The surface that this binder covered on its target, a DUF3016 domain-containing protein, consisted of a beta strand, the loop following it and part of a nearby helix. An exposed strand offers backbone hydrogen bonds to a partner strand, while the side chains above and below the sheet help decide which partner fits. All structures and outcomes described here were computed, so they are plausible predictions that no measurement has verified.

Target sequence: MKKLLTLTLVALLASCSSTIVEPETVSATDGLATVTLIKPRDFSDIDPGNFGIQSDFEQNVANKLAEALADHFKETDVTIDITFTDIDLAGETRFNMQEIRVLKDLYIPRMSFEYVIKDVAGNVTLADTVDIKDMSYLSHRLFGREANELIGYDTRMLIEYFEKVL

Starting binder, 80 residues: EEDIDGIYYDEDDGNYESEVKYDEDEEKYYIINGDDLKEAEIIQENGIYILIFKGQKYRILILIISKKLEIYTLKLEKLN

Here is the predicted structure of the unmutated complex.
């Protein structure tokens, strides 16, 4: 009789291969920029405050970072894929206030990320893994509309990095 | 103000910039000046980081660590 043993083995393997624990991620794409947050619940400070919804805030942060990067790169032919492994937003949220981040010199913004920049042909032109801190972010305060942006100091720190390396 | 030995003055904000590498074998920091390496010291006092080079102290304002290049990029405020 034909070899039926092989069929049984294949069926068992197919049943066992479907369980993969996927890391929780949040992503946003805006034009030439793709932002991914890896396990943003584990970040040092990505806190929406008393009345914020954590998952909505994480998505809003990803969207704002992608928007800022897309705006920065809009006159270029490059794409950027950036993945954050930690974000510590400027300031600290006070729970007994109207969900306002309090900005003080001690509450510095920090980011840990890796990125890849590709040219129009898809060749990698720059890639790095970076930790960045702005220990004096209040020496140049944001004013007007920019001061009211959700993550204005954090976005400034990131864009200034890319202005420097490009 | 003038650029000195790999520490560059930025007229826009009145601060300095430098690229620094760490040699693990020697346990020393070096300012990168083109093809040259110039020994410097980095210390931590009272929660701030200070670069010391040729007797001049600078407070480190922004620290960028490139893991691919193994380079520290520093924005500096001159002290004294």
């Amino acid at each position: 009789m034909k070899k039926l043993l092989t069929l049984t083995l294949v069926a068992l393997l197919a049943s066992c291969s479907s369980t993969i624990v996927e890391p929780e991620t949040v992503s946003a794409t805006d034009g030439l920029a793709t932002v991914t947050l890896i396990k943003p619940r584990d970040f040092s400070d990505i806190d929406p405050g008393n009345f914020g919804i954590q998952s909505d805030f994480e998505q809003n942060v990803a969207n704002k970072l992608a928007e800022a990067l897309a705006d920065h790169f809009k006159e270029t032919d490059v794409t950027i894929d950036i993945t954050f492994t930690d974000i510590d937003l400027a300031g600290e949220t006070r729970f007994n206030m109207q969900e306002i981040r309090v900005l003080k010199d001690l509450y510095i913004p920090r980011m840990s990320f890796e990125y890849v920049i590709k040219d129009v042909a898809g060749n990698v032109t720059l890639a790095d893994t970076v930790d960045i801190k702005d220990m004096s972010y209040l020496s140049h305060r944001l004013f007007g509309r920019e001061a009211n942006e959700l993550i204005g100091y954090d976005t400034r720190m990131l864009i200034e990095y890319f202005e420097k390396v490009l | 103000e003038e650029d000195i030995d790999g520490i560059y003055y930025d007229e826009d904000d009145g601060n300095y910039e430098s690229e620094v590498k760490y040699d693990e074998d020697e346990e020393k920091y070096y300012i990168i000046n083109g093809d040259d390496l110039k020994e410097a010291e980095i210390i931590q006092e009272n929660g701030i980081y200070i670069l010391i080079f040729k007797g001049q102290k600078y407070r480190i304002l922004i620290l960028i660590i490139s893991k691919k290049l193994e380079i520290y990029t520093l924005k500096l405020e001159k002290l004294n």

The binder laid its own strand, residues 60 to 66, alongside the target's. Binder residues Leu61, Leu63, Ile65 and, just beyond the strand, Lys67 paired backbone to backbone with target Met135, Lys133, Asp131 and Thr129, respectively. Binder Ile64, Glu17 and Thr73 reached the helix. Each design was made from, and compared with, the best one so far, called the working design.

The first design carried Lys68Gly, which was predicted to hurt binding. In the loop after the binder's pairing strand, Lys68 had made a backbone hydrogen bond to target Asp128, and the variant could not be placed reliably. Glycine keeps its backbone groups but adds flexibility, which may have loosened this end of the interface.

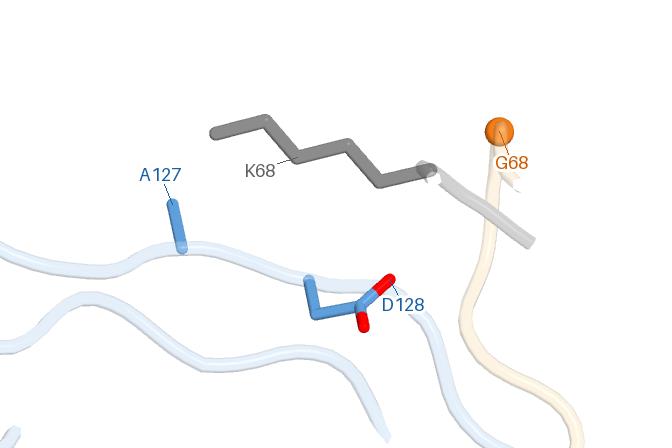
Lys68Gly is overlaid on the earlier pose near target Ala127 and Asp128, with the old side chain gray, the new residue orange and the target's residues blue. Each close-up shows one of several predicted models, with close polar atoms joined by dashes; the text follows the consensus of the predictions, so the two can differ.

With Leu61Gln in the binder, predicted binding worsened. Leu61, near the start of the strand, had paired with target Met135 and rested against Ser136. No dependable arrangement emerged with glutamine, whose polar amide may have been a poor substitute for leucine's nonpolar tip.

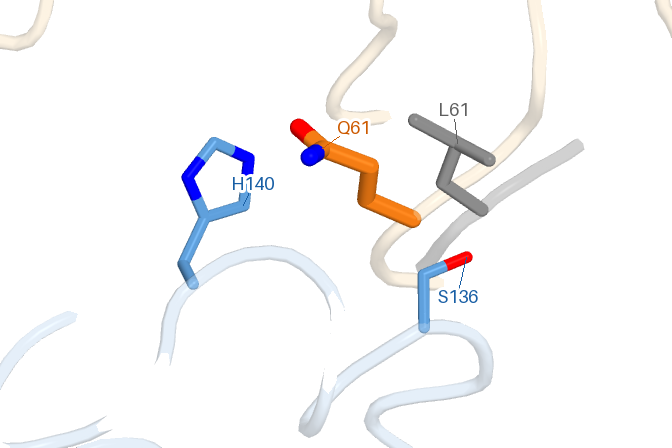
Leu61Gln is shown with target Ser136 and His140.

The Ile60Val variant outperformed the working design in modelled binding and replaced it. Both side chains lay against target Met135, while at the far end of the strand binder Lys67 gained a backbone hydrogen bond to target Asp128. Valine keeps the beta branching that suits a strand, and having one carbon fewer perhaps let the two chains settle together better.

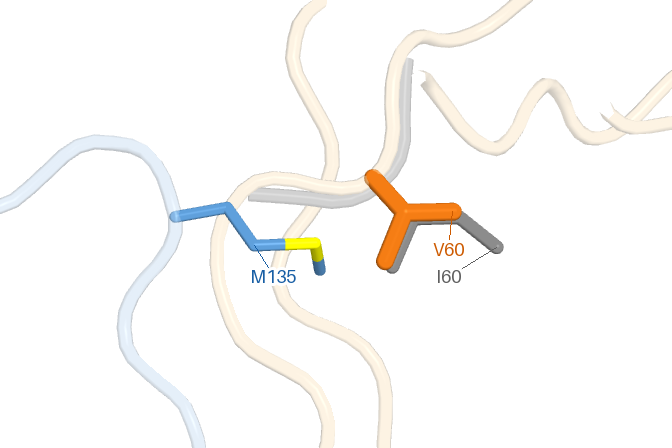
Ile60Val is shown beside target Met135.

The binder with Leu63Gly and Ile65Val was expected to bind far less avidly than the working design. These mid-strand residues had each supplied backbone pairing and packing, Leu63 with target Lys133 and Ile65 with target Asp131. The variant's position was uncertain. Glycine, which removes the side chain and favors strands poorly, was the more drastic change, but the two effects could not be separated.

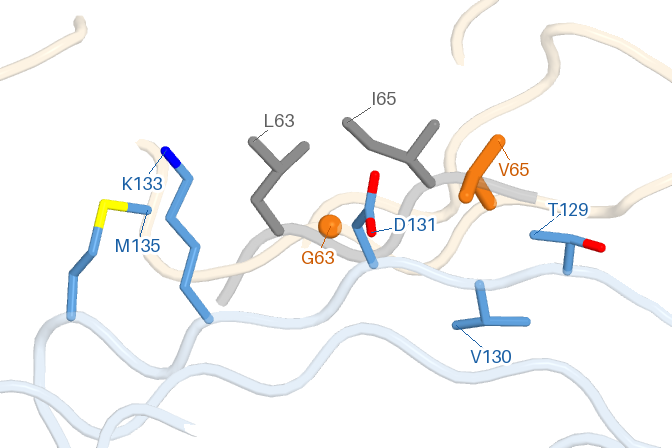
Leu63Gly and Ile65Val are overlaid on the earlier pose near target Thr129, Asp131, Lys133 and Met135.

The computed outcome of Ile62Asn with Lys67His was an improvement, and both edits were carried forward. Strand position 62 traded packing against target Asp134 for a hydrogen bond to the backbone of Lys133. In the binder's loop, His67 kept the contacts with target Thr129 and lost the bond to Asp128, but added packing against Val130 and a hydrogen bond to Asp131.

Elsewhere, binder Leu61 gained a backbone hydrogen bond to target Ser136, binder Leu63 touched target Met135, and binder Ile64 took over from Thr73 against target Lys164. The new side chains plausibly suited this largely polar stretch, though neither could claim the gain alone.

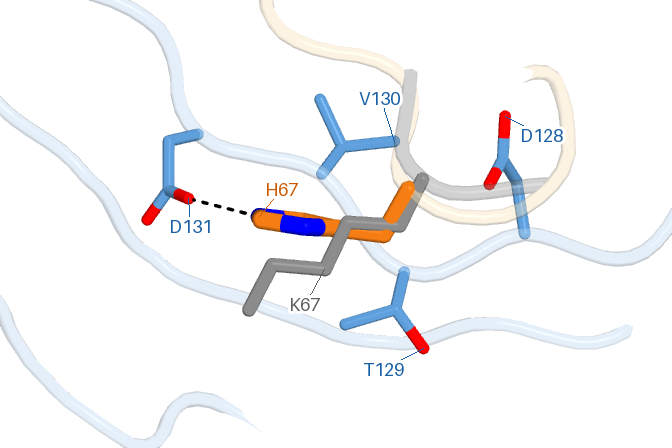
Lys67His is shown with target Asp128, Thr129, Val130 and Asp131.

Together, Asn46Trp and Leu63Gln sharply lowered predicted binding. Asn46, in a binder loop, had only grazed target Leu106, whereas Leu63 had packed against target Lys133 and Met135. With no trustworthy complex to inspect, either the bulky ring or the polar strand residue could have been responsible.

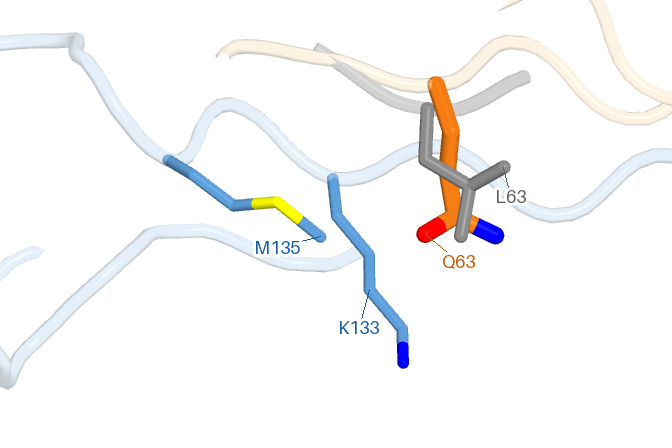
Leu63Gln from this pair is overlaid on the earlier pose beside target Lys133 and Met135.

Leu63Gln alone also seemed, in the model, to hurt binding badly, so the tryptophan was not needed for a large loss. Again the binder found no clear placement. Glutamine could in principle make the same backbone bonds, which suggested that leucine's nonpolar contact with target Met135 and the hydrocarbon stem of Lys133 mattered.

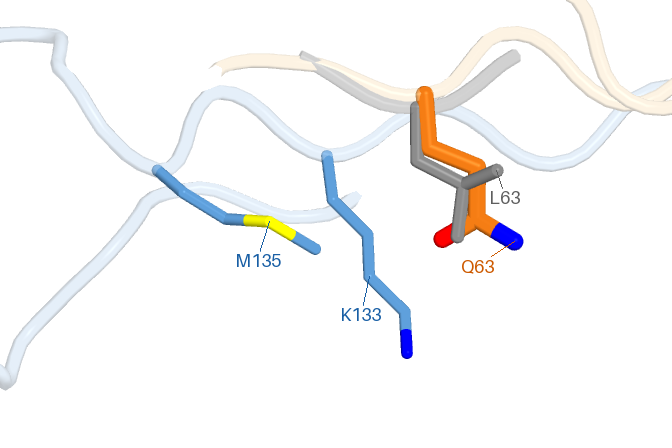
Leu63Gln alone is overlaid on the earlier pose beside target Lys133 and Met135.

With Leu61Gln and Ser66Gly, the computed verdict on binding was much worse. The edits fell at opposite ends of the strand, where Leu61 had held target Met135 and Ser136, and Ser66 had hydrogen-bonded to target Asp128. The resulting complex was poorly defined. Because Leu61Gln had already been unfavorable in an earlier background, the cost of losing serine's hydroxyl remained unknown.

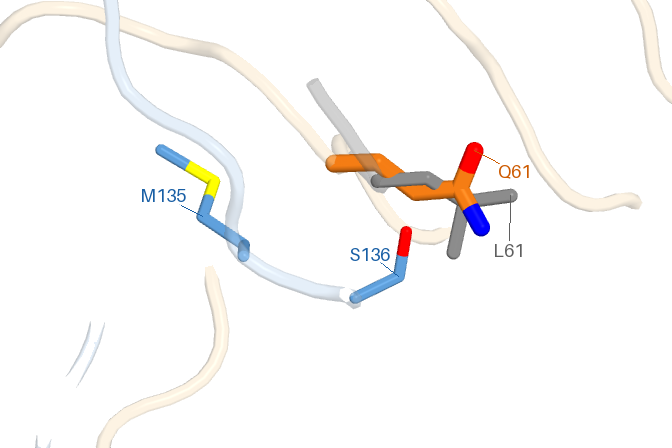
Leu61Gln is overlaid on the earlier pose near target Met135 and Ser136.

The Ile31Val variant's predicted binding roughly paralleled that of the working design, and the edit was not kept. Position 31 lay on another binder strand, where neither residue made a lasting contact with the target. Trimming one carbon there apparently mattered little.

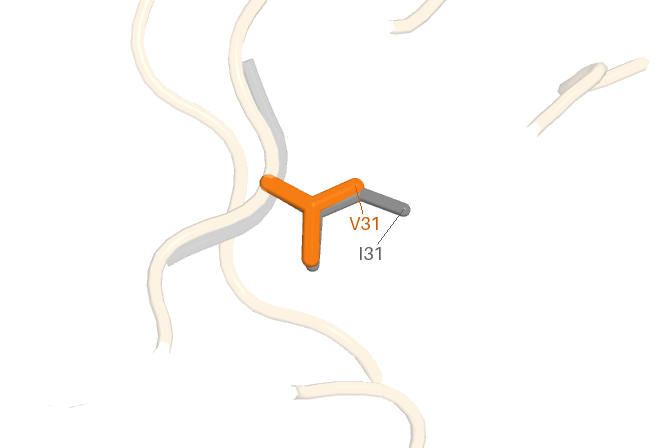
Ile31Val is shown with no target residue close enough to draw.

The binder with Asn62Tyr was expected to hold the target much less tightly than the working design. The edit removed the amide that had bonded to the backbone of target Lys133, and the docking became uncertain. Since isoleucine had been accommodated here without that bond, the bulk of the aromatic ring probably contributed.

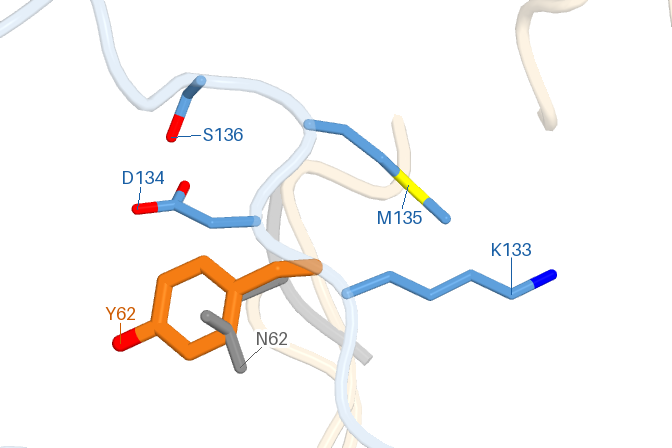
Asn62Tyr is overlaid on the earlier pose with target Lys133, Asp134, Met135 and Ser136.

The outcome of Ile65Glu was a large loss in modelled engagement of the target. Ile65 had paired with and leaned against target Asp131, so glutamate there would have brought two negative charges together. The binder moved to a different pose, in which Glu65 formed salt bridges with target Arg94 and Lys104 and paired with the backbone of Leu103. Attractive as these contacts looked, they apparently did not make up for the original pairing.

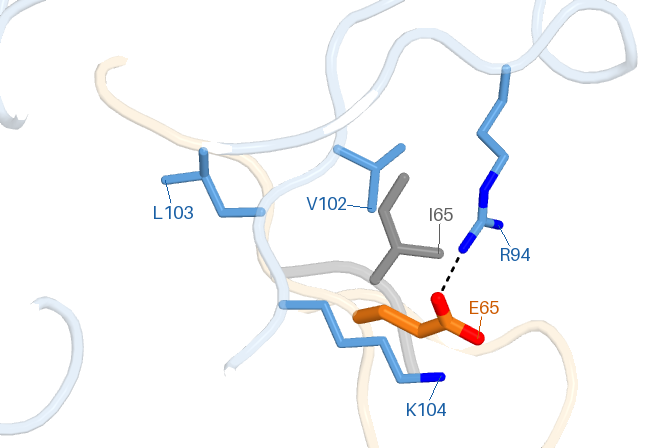
Ile65Glu is shown near target Arg94, Val102, Leu103 and Lys104, with the old binder overlaid on the new pose.

Next, Tyr49Arg greatly lowered predicted binding. Tyr49 had reached target Met135 from another binder strand, and with arginine no reliable complex was found. Replacing an aromatic face with a flexible, charged side chain likely removed a good partner for methionine, and it may also have brought repulsion from target Lys133.

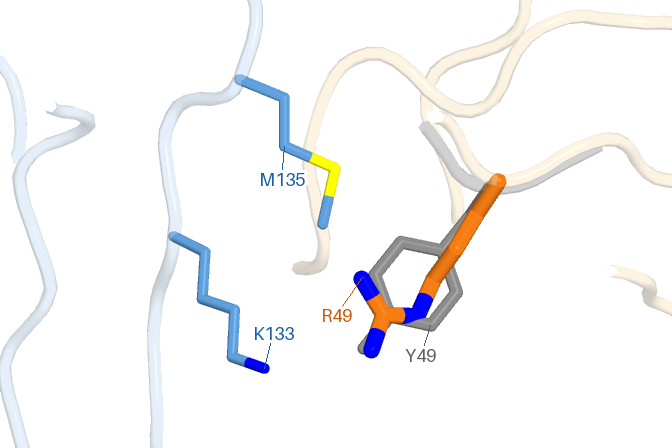
Tyr49Arg is overlaid on the earlier pose near target Lys133 and Met135.

Leu61Phe was predicted to hurt binding severely. Leucine's contacts with target Met135 and Ser136 gave way to an unresolved arrangement. Phenylalanine is also hydrophobic, so nonpolar character alone seemed insufficient, and the large, flat ring may have fitted poorly against the target's loop.

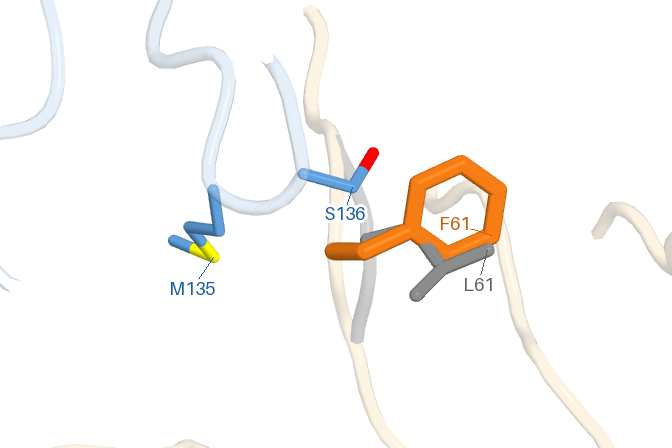
Leu61Phe is overlaid on the earlier pose beside target Met135 and Ser136.

With Leu61Asn, computed binding worsened greatly, and the binder again lacked a convincing position. Asparagine is close to leucine in size but is polar and less inclined to form strands. Taken with glutamine and phenylalanine, it suggested that pairing with target Met135 and Ser136 depended on both the shape and the nonpolar character of leucine.

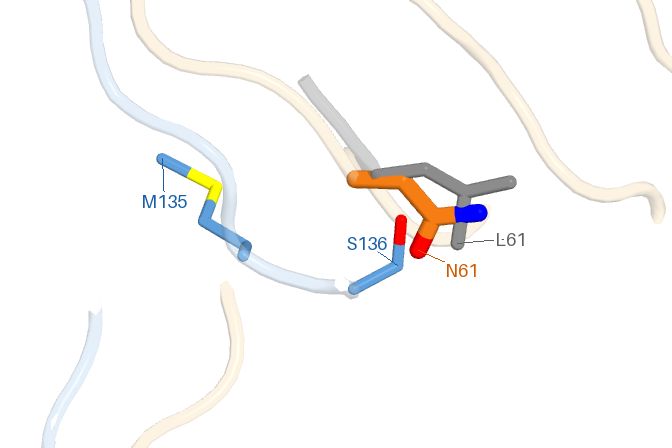
Leu61Asn is overlaid on the earlier pose beside target Met135 and Ser136.

The Gly47Val variant surpassed the working design in predicted binding and took its place. Glycine in this binder loop had made no persistent contact, whereas valine nestled against Leu106 and Ile108 in a target loop. Covering this hydrophobic patch probably outweighed the accompanying loss of contact between binder Leu63 and target Met135.

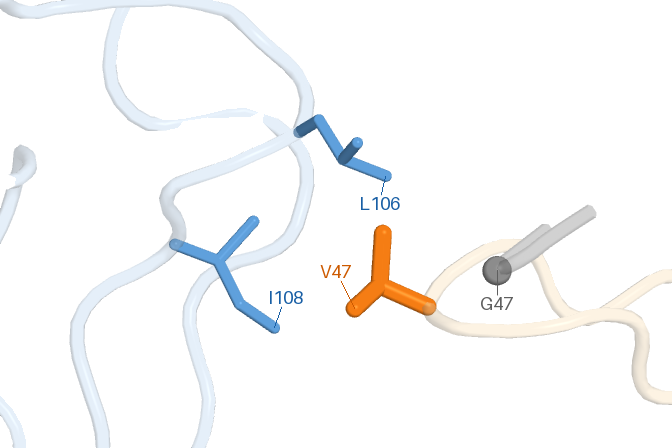
Gly47Val is shown with target Leu106 and Ile108.

The binder with Leu63Asp and Ile64Asp was expected to bind far more weakly than the working design. These neighbors pointed to opposite faces of the sheet, Leu63 toward target Lys133 and Ile64 toward target Ile132, Tyr161 and Lys164. Despite the nearby lysines, no credible complex emerged. Aspartate is costly to bury and forms strands poorly, which may explain the loss, though each edit's share was unknown.

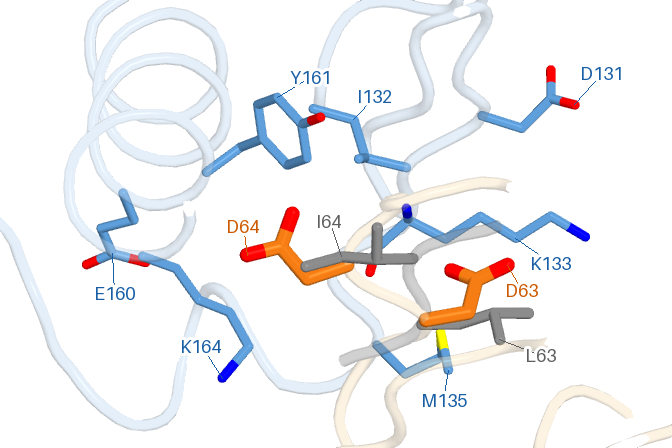
Leu63Asp and Ile64Asp are overlaid on the earlier pose near target Ile132, Lys133, Tyr161 and Lys164.

The modelled result of Ile65Asn with His67Lys was a large loss of binding. The two original residues had covered target Thr129 through Asp131, and the variant could not be positioned with confidence. Lysine had been tolerated at binder position 67 earlier, so suspicion fell on removing the strand-favoring isoleucine, but this design did not isolate it.

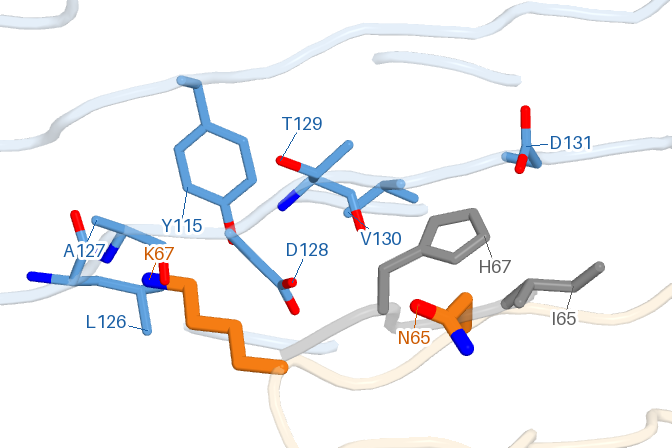
Ile65Asn and His67Lys are overlaid on the earlier pose near target Asp128, Thr129, Val130 and Asp131.

Val60Ile, a return to the starting residue, lowered predicted binding, so valine stayed. Position 60 still touched target Met135, and binder Leu63 even regained its contact with that residue. The contacts did not explain the loss, but the preference for valine had now appeared in both directions.

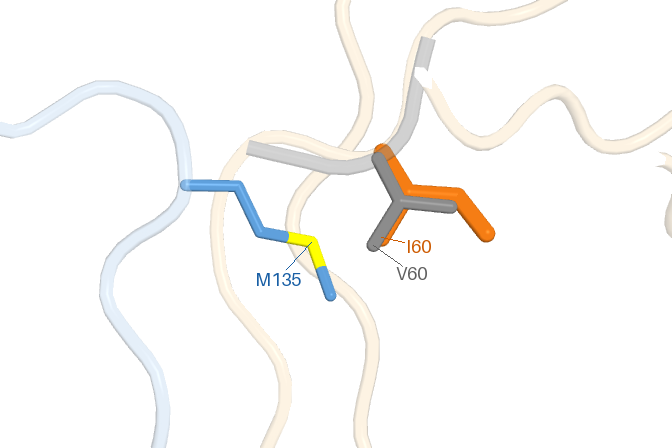
Val60Ile is shown beside target Met135.

The best design overall carried Gly47Val, Ile60Val, Ile62Asn and Lys67His. It was predicted to bind far better than the starting binder, and its interface was modelled with confidence.

Final sequence: EEDIDGIYYDEDDGNYESEVKYDEDEEKYYIINGDDLKEAEIIQENVIYILIFKGQKYRVLNLIISHKLEIYTLKLEKLN

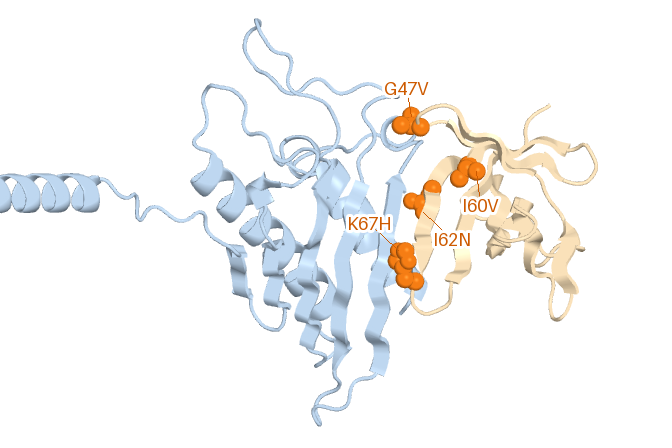
The whole final complex is shown with the target pale blue, the binder pale orange and the side chains that differ from the start as orange spheres.

The predictions favored a binder strand and adjoining loop that ran along target residues Asp128 to Ser136, supported by aliphatic side chains: valine at binder position 60, leucine at 61 and 63, and isoleucine at 64 and 65. Polar residues fitted where they had partners, with binder Asn62 bonding to the backbone of target Lys133 and binder His67 to target Asp131, although their benefit was seen only as a pair. Binder Ser66 and Lys68 held target Asp128. Around this core, the favored design had Val47 on the target's Leu106 and Ile108 patch, Tyr49 now hydrogen-bonded to target Lys133, and the unedited Glu17 in a salt bridge with target Lys164.

The predictions argued against polar or charged replacements for the strand's packing residues, including an acid facing target Asp131. They also disfavored aromatic rings at binder positions 61 and 62, arginine at 49 and glycine at 68. On this surface, they rewarded preserving the strand pairing, adjusting its side chains modestly and adding nonpolar contact beside it.